# A minibinder against a YafQ family toxin

The target, a Neisseria YafQ family toxin from a type II toxin-antitoxin system: MSASSVLKSGFSCCTAIPVSATLCIAFRSLKNELVPANQFKRDAKKQWQILLGNDWITVAGCLMNGEPIPEKYKDHSLTGNYYGYRECHIRPDMLLIYRQDGDEICLLRLGISDKV

The starting binder, 74 residues long: DFMRDLMAILRLRQESRRAAEIGERVARRLAASPEPRSATRAMRIVKRVVLFVADNPGASDEEVDRFLERLLNQ

Predicted starting complex, target first:
């Protein structure tokens, strides 16, 4: 009854559709949405193997769930031109640059550690 | 599309430990393969396997590998 009531009052909940994306009633809600910037999308194609590894899954999961990123990934704030952004090391030589805007996390860049 | 598949894999692997383990194994196998493969195709293959595991939690590792082989031969 409550799921049906929610469907009547809002459009965010799914009707009884068998598509996995529409089964949100049964799945726990994520705290944050990952929103890839165009630059990140291009980077991601170049680094697709990294994005299928456990390090990426762990870091991205922490971001989506609003949980602290484990210290091994050296998550920290950036300064200067990237003020307001954070950086973490998905791998020792692979950087994720991101920014949280409310309930969204903008994924800005993914790349080899070529910045100082 | 590549990003849609990437995000779907991420969500599915958060929801099932088995799916996460299988997804990582398949990804390493594809990355180690000498056969050139586009990022989009690789991502799609991993998504389909992870989805298969999610939809078939009783499937054995052998059944998963057979499913993967069918995908690779397409």
């Amino acid at each position: 009854m409550s799921a049906s009531s929610v469907l009547k009052s809002g459009f965010s909940c799914c009707t009884a559709i068998p598509v996995s994306a529409t089964l949100c009633i049964a799945f726990r809600s994520l705290k944050n949405e990952l929103v890839p910037a165009n630059q990140f999308k291009r980077d991601a194609k170049k680094q697709w193997q990294i994005l299928l590894g456990n390090d990426w899954i762990t870091v991205a999961g922490c971001l989506m769930n609003g949980e602290p990123i484990p210290e091994k990934y050296k998550d920290h704030s950036l300064t200067g031109n990237y003020y307001g952004y954070r950086e973490c090391h998905i791998r020792p030589d692979m950087l994720l640059i991101y920014r949280q805007d409310g309930d969204e996390i903008c994924l800005l860049r993914l790349g080899i550690s070529d910045k100082v | 599309d590549f990003m849609r598949d990437l995000m779907a894999i991420l969500r599915l692997r958060q929801e099932s430990r088995r799916a996460a383990e299988i997804g990582e194994r398949v990804a390493r196998r594809l990355a180690a393969s000498p056969e050139p493969r586009s990022a989009t195709r690789a991502m799609r293959i991993v998504k389909r396997v992870v989805l298969f595991v999610a939809d078939n939690p009783g499937a054995s590792d052998e059944e998963v590998d057979r499913f993967l082989e069918r995908l690779l031969n397409q």

The site was mostly helical. Binder helix 1 ran along target residues from P36 to M64, while helices 2 and 3 gathered around target K45, W48, Q49 and L52. All structures and binding effects here were computed, not measured.

## Helices 1 to 3 across the site

The first candidate was A42K, at a helix 3 alanine resting on target W48. In silico, it lowered affinity. The lysine still touched W48, so the contacts offered no explanation.

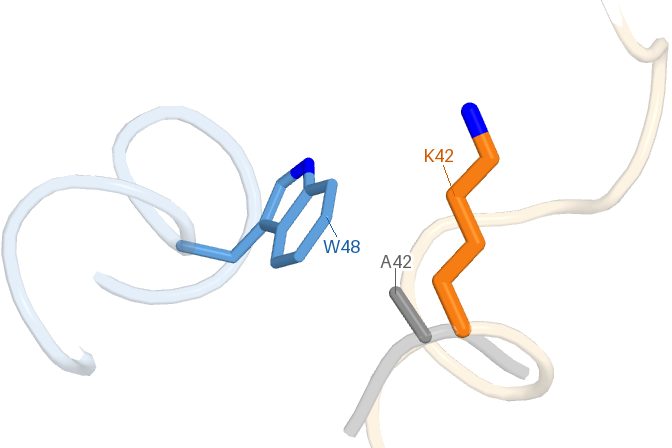
A42K beside target W48, with the old side chain gray, the new one orange and the target blue. Only one of the repeated predictions is pictured each time, with dashes for its possible hydrogen bonds; only those that persist from model to model count as bonds in the text.

L6E/L10K/R11I/Q14F altered helix 1. L6 had touched target L51, L10 had covered target I57, A60 and M64, R11 had grazed target L30, and Q14 had hydrogen-bonded to the target's I57 backbone. If I had to sum up the prediction, it'd be far worse. No reliable pose emerged, plausibly because two charges now faced a hydrophobic surface, where shedding their water would be costly.

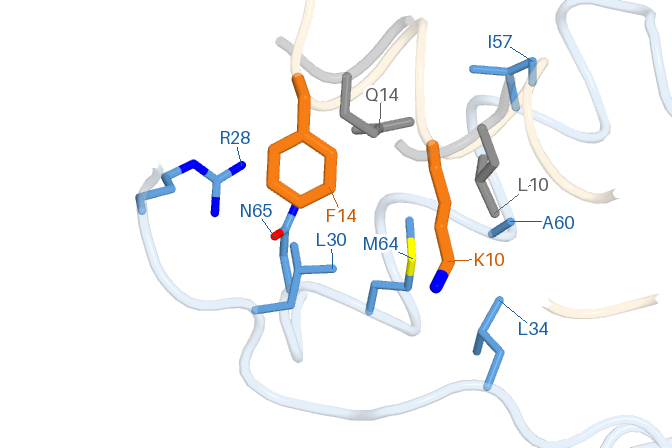
L10K and Q14F, laid onto the earlier pose, with target L30, I57, A60 and M64.

In R13Y/A31Q, the arginine had touched target I57 and hydrogen-bonded to target N54 and the L52 backbone, while the alanine had met target Q49. This sequence was predicted to bind more loosely. Q31 added contact with W48 and a bond to the Q49 backbone, but Y13 kept only I57. I suspect the lost hydrogen bonds outweighed the gains.

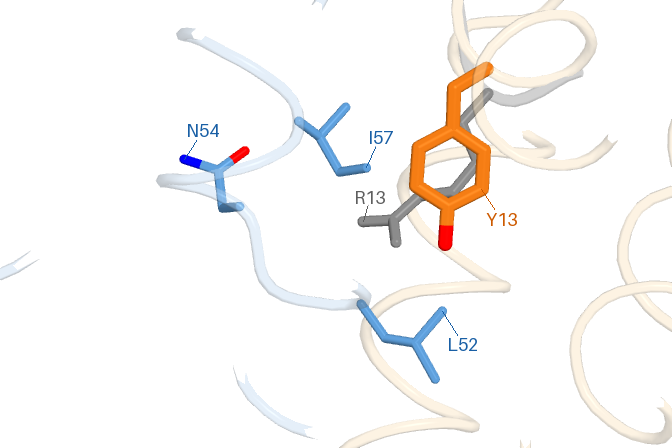
R13Y with target L52, N54 and I57.

## Around target K45, W48 and L52

R17M/T40D changed an arginine with no steady target contact and a threonine that brushed target K45. The resulting binder was expected to stick better than the start, and became the running best. D40 formed a salt bridge with K45, while M17 found no partner. The charge pair was the likelier cause, though neither substitution was tried alone.

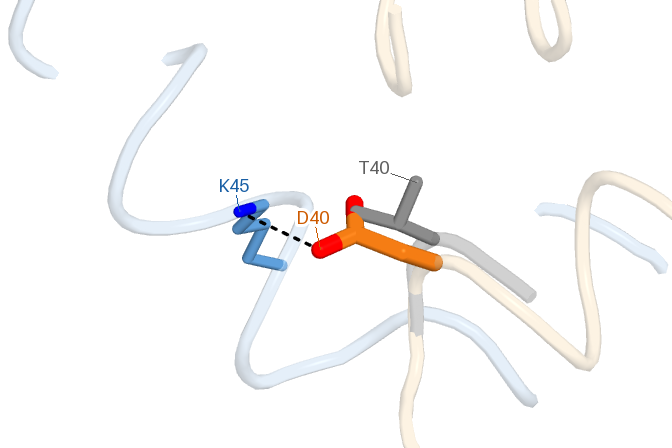
T40D with target K45.

A27G removed a helix 2 methyl group that lay against target L52. In silico, it raised affinity, and it was carried forward. The glycine only grazed L52, and binder I9 lost that contact, but binder M43 gained target W48. Glycine usually costs helix stability, yet here the extra room may have let the helices settle more favorably against the target.

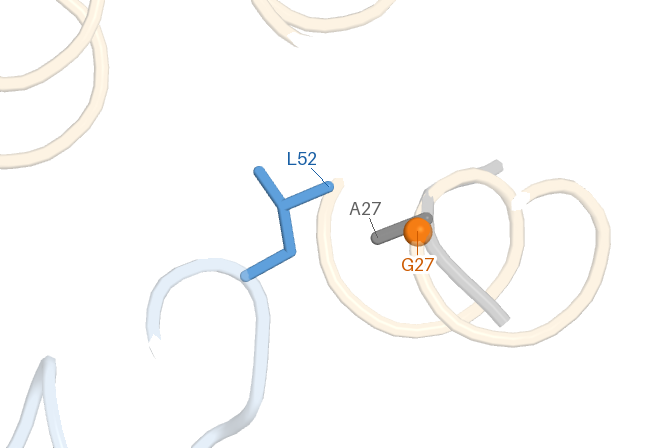
A27G with target L52.

A42K was then tried on this background, where the alanine still met target W48. The predicted verdict was far worse. K42 kept W48, but binder L30 lost it, suggesting that the longer side chain disturbed the packing around the indole ring.

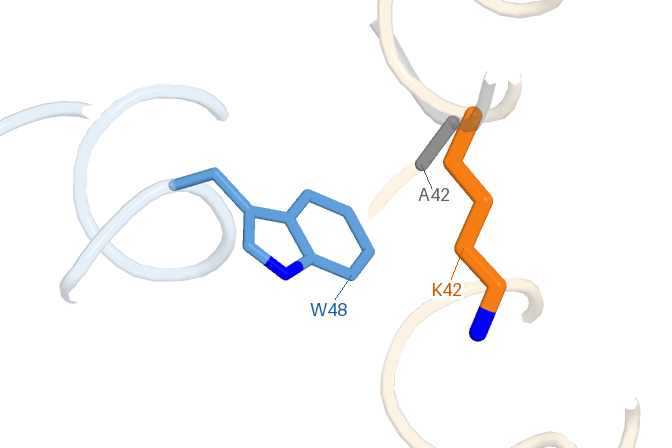
A42K with target W48.

A42K/R66A paired that substitution beside target W48 with one at a helix 4 arginine lacking steady target contact. The sequence was modelled as binding more loosely than the running best. Again K42 touched W48 and binder L30 lost it, while A66 stayed out of the interface, so the same disturbance probably persisted.

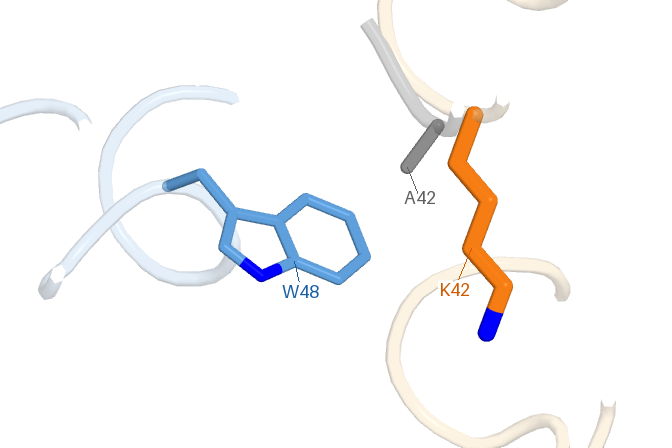
A42K, from A42K/R66A, with target W48.

R13Q/R28E/S33H/A42K replaced the arginine contacting target L52, N54 and I57, two residues without steady target contacts, and the alanine on target W48. This binder was predicted to stick better than the running best, and all four substitutions were kept. Q13 retained I57 and the L52 backbone bond but gave up N54. E28 brushed target Q49, H33 had no partner, and K42 lay on W48.

Elsewhere, binder I9, L10 and Q14 gained target L52, W56 and M64, respectively, while binder E24 lost N54 and binder L30 lost W48. Perhaps the shorter glutamine let helix 1 seat more closely, offsetting any cost of K42, but no single substitution could be credited.

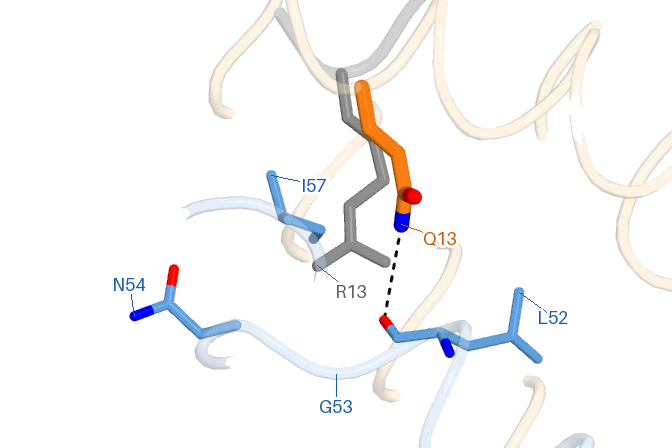
R13Q with target L52, G53, N54 and I57.

## The hydrophobic face of helix 1

In M3D/L6W/L10I/G23M, M3 had touched target P36, F40 and K41, L6 target L51, and L10 target W56, A60 and M64, while G23 had skimmed target L52. In silico, affinity fell sharply. D3 made a salt bridge with K41 but lost P36 and F40, which W6 now reached along with W56. I10 lost A60, M23 only skimmed L52, and binder Q13 switched its backbone bond from target L52 to L51. The bulky tryptophan may have shifted the helix.

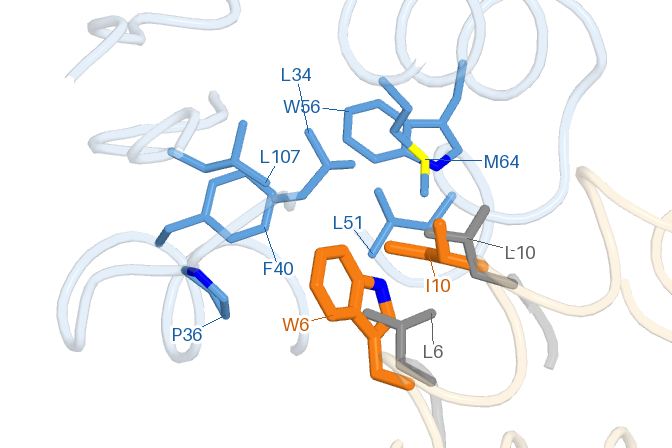
L10I and L6W, with the old binder laid onto the new pose, among target P36, F40, L51, W56 and M64.

F2M/L10M/Q13L/A20V changed the ring lying on target A44, K45 and W48, the leucine on target W56, A60 and M64, the glutamine bonded to target L52, and an alanine grazing target I57. I'd sum up the prediction as much worse. M10 kept its partners and V20 brushed target N54, but M2 lost W48. L13 could offer no side-chain hydrogen bond, and binder Q14 also lost its bond to I57. Those losses probably mattered together.

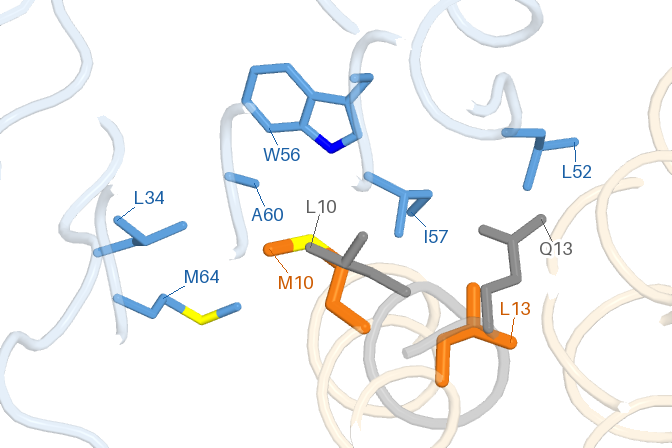
L10M and Q13L with target L52, W56, I57, A60 and M64.

F2Y/L6F/E28D/A31L replaced that same ring, the leucine on target L51, the glutamate near target Q49, and the alanine on target W48 and Q49. The sequence was predicted to bind far more loosely. Y2 held only target K45, F6 added target W56, D28 had no steady contact, and L31 kept the alanine's partners. The added hydroxyl may have displaced the ring at position 2, though bulk elsewhere could also have contributed.

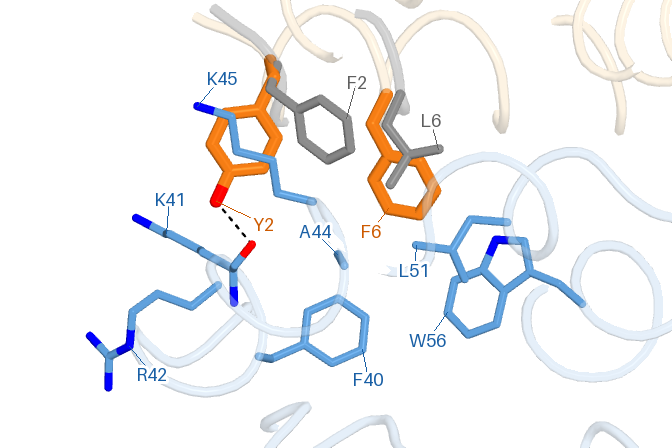
F2Y and L6F with target F40, A44, K45, L51 and W56.

## The target surface from W48 to M64

A31L/K42V put branched hydrophobic residues at two positions touching target W48, the first also touching Q49. This binder was expected to stick far worse than the running best. Both kept W48, and L31 added target L52. Binder Q13 and Q14, however, lost their bonds to the target backbone, although Q14 found target N65. Bulk beside W48 may have nudged helix 1 out of position.

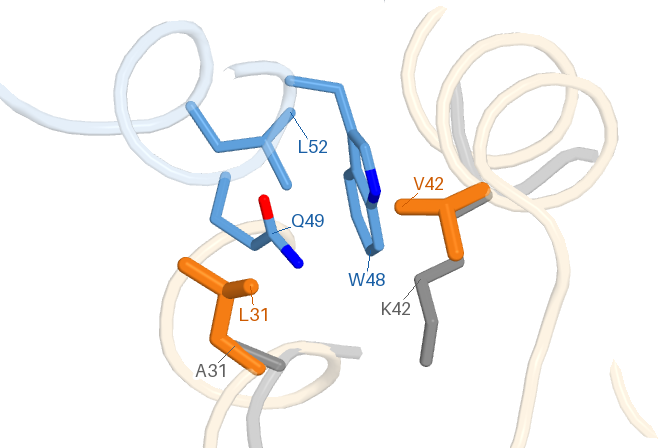
A31L and K42V, with the old binder laid onto the new pose, beside target W48, Q49 and L52.

In G27A/E28S/A39W/M43Y, G27 had skimmed target W48, Q49 and L52, E28 had brushed Q49, A39 had met W48, and M43 had touched W48 and L52. In silico, affinity dropped. A27 made fuller contact, W39 added target K45, Y43 kept its partners and S28 had none. Binder D40 lost its salt bridge and Q14 its backbone bond, so the extra packing apparently came at the expense of polar contacts.

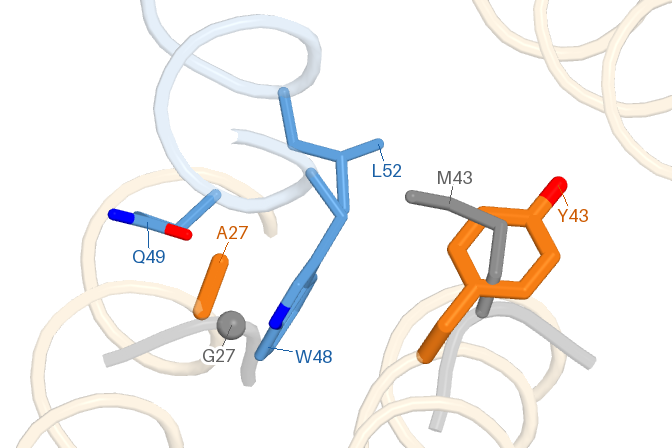
G27A and M43Y with target W48, Q49 and L52.

Q13D/M43V shortened the glutamine bonded to the target's L52 backbone and the methionine on target W48 and L52. In brief, the prediction was far worse, and no dependable pose was found. Aspartate cannot donate a hydrogen bond to a backbone carbonyl, and valine lacks methionine's reach; either could have been responsible.

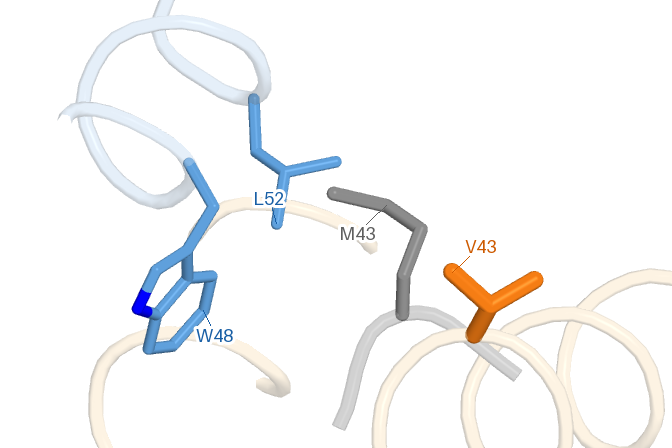
M43V, laid onto the earlier pose, with target W48 and L52.

G23Q added a side chain where helix 2 had only grazed target L52. The sequence was computed to bind much more loosely. Q23 lay against L52 and bonded to its backbone, but binder I9 lost L52, and Q13 and Q14 lost their backbone bonds. The new glutamine seemed to compete with helix 1 for the same spot.

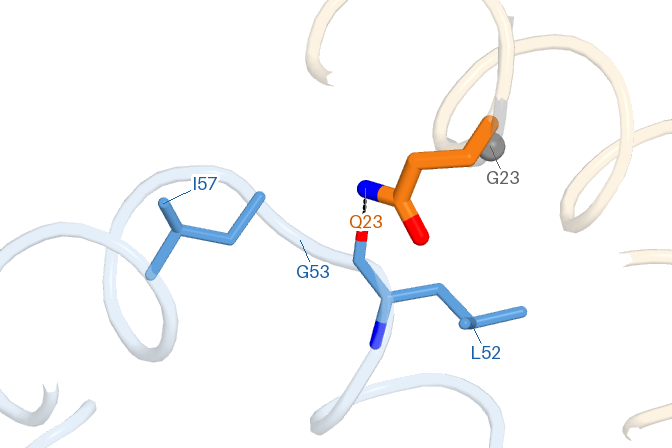
G23Q with target L52, G53 and I57.

L10A/G23A trimmed the leucine on target W56, A60 and M64 and enlarged the glycine near target L52. This binder was predicted to stick worse than the running best. A10 merely brushed target W56 and I57, A23 still only grazed L52, and binder Q14 lost M64. Poorer cover of the hydrophobic patch was my likeliest explanation.

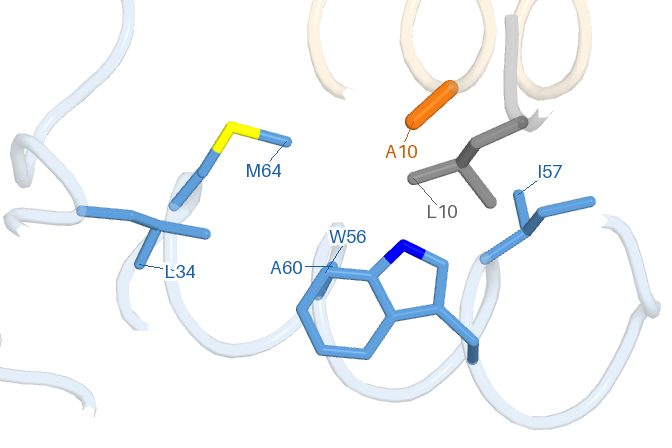
L10A with target W56, I57, A60 and M64.

## What the target wants

The overall best carried R13Q/R17M/A27G/R28E/S33H/T40D/A42K. Its interface was modelled with confidence, and its predicted binding was far better than the start's.

Its sequence: DFMRDLMAILRLQQESMRAAEIGERVGERLAAHPEPRSADRKMRIVKRVVLFVADNPGASDEEVDRFLERLLNQ

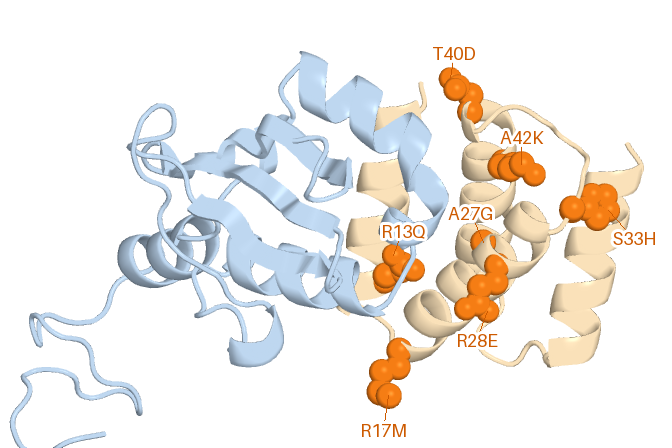
The final complex, with the target pale blue, the binder pale orange and the substituted side chains as orange spheres.

The predictions favored a hydrophobic stripe on binder helix 1: phenylalanine at 2, methionine at 3, and aliphatic residues at 6, 9 and 10. Beside it, they favored hydrogen-bond donors at 13 and 14, able to reach the target backbone at L52 and I57. Candidates that put charges or larger rings into the stripe fared badly, though always with other substitutions present.

Around target W48 and L52, they favored glycine at binder positions 23 and 27, alanine at 31 and 39, and hydrophobic M43 and V46, with an acid at 40 facing target K45. Binder K42 was unfavorable alone and was kept only in combination. The main thing to avoid was added bulk on this face, where new contacts often coincided with broken hydrogen bonds and weaker predicted binding.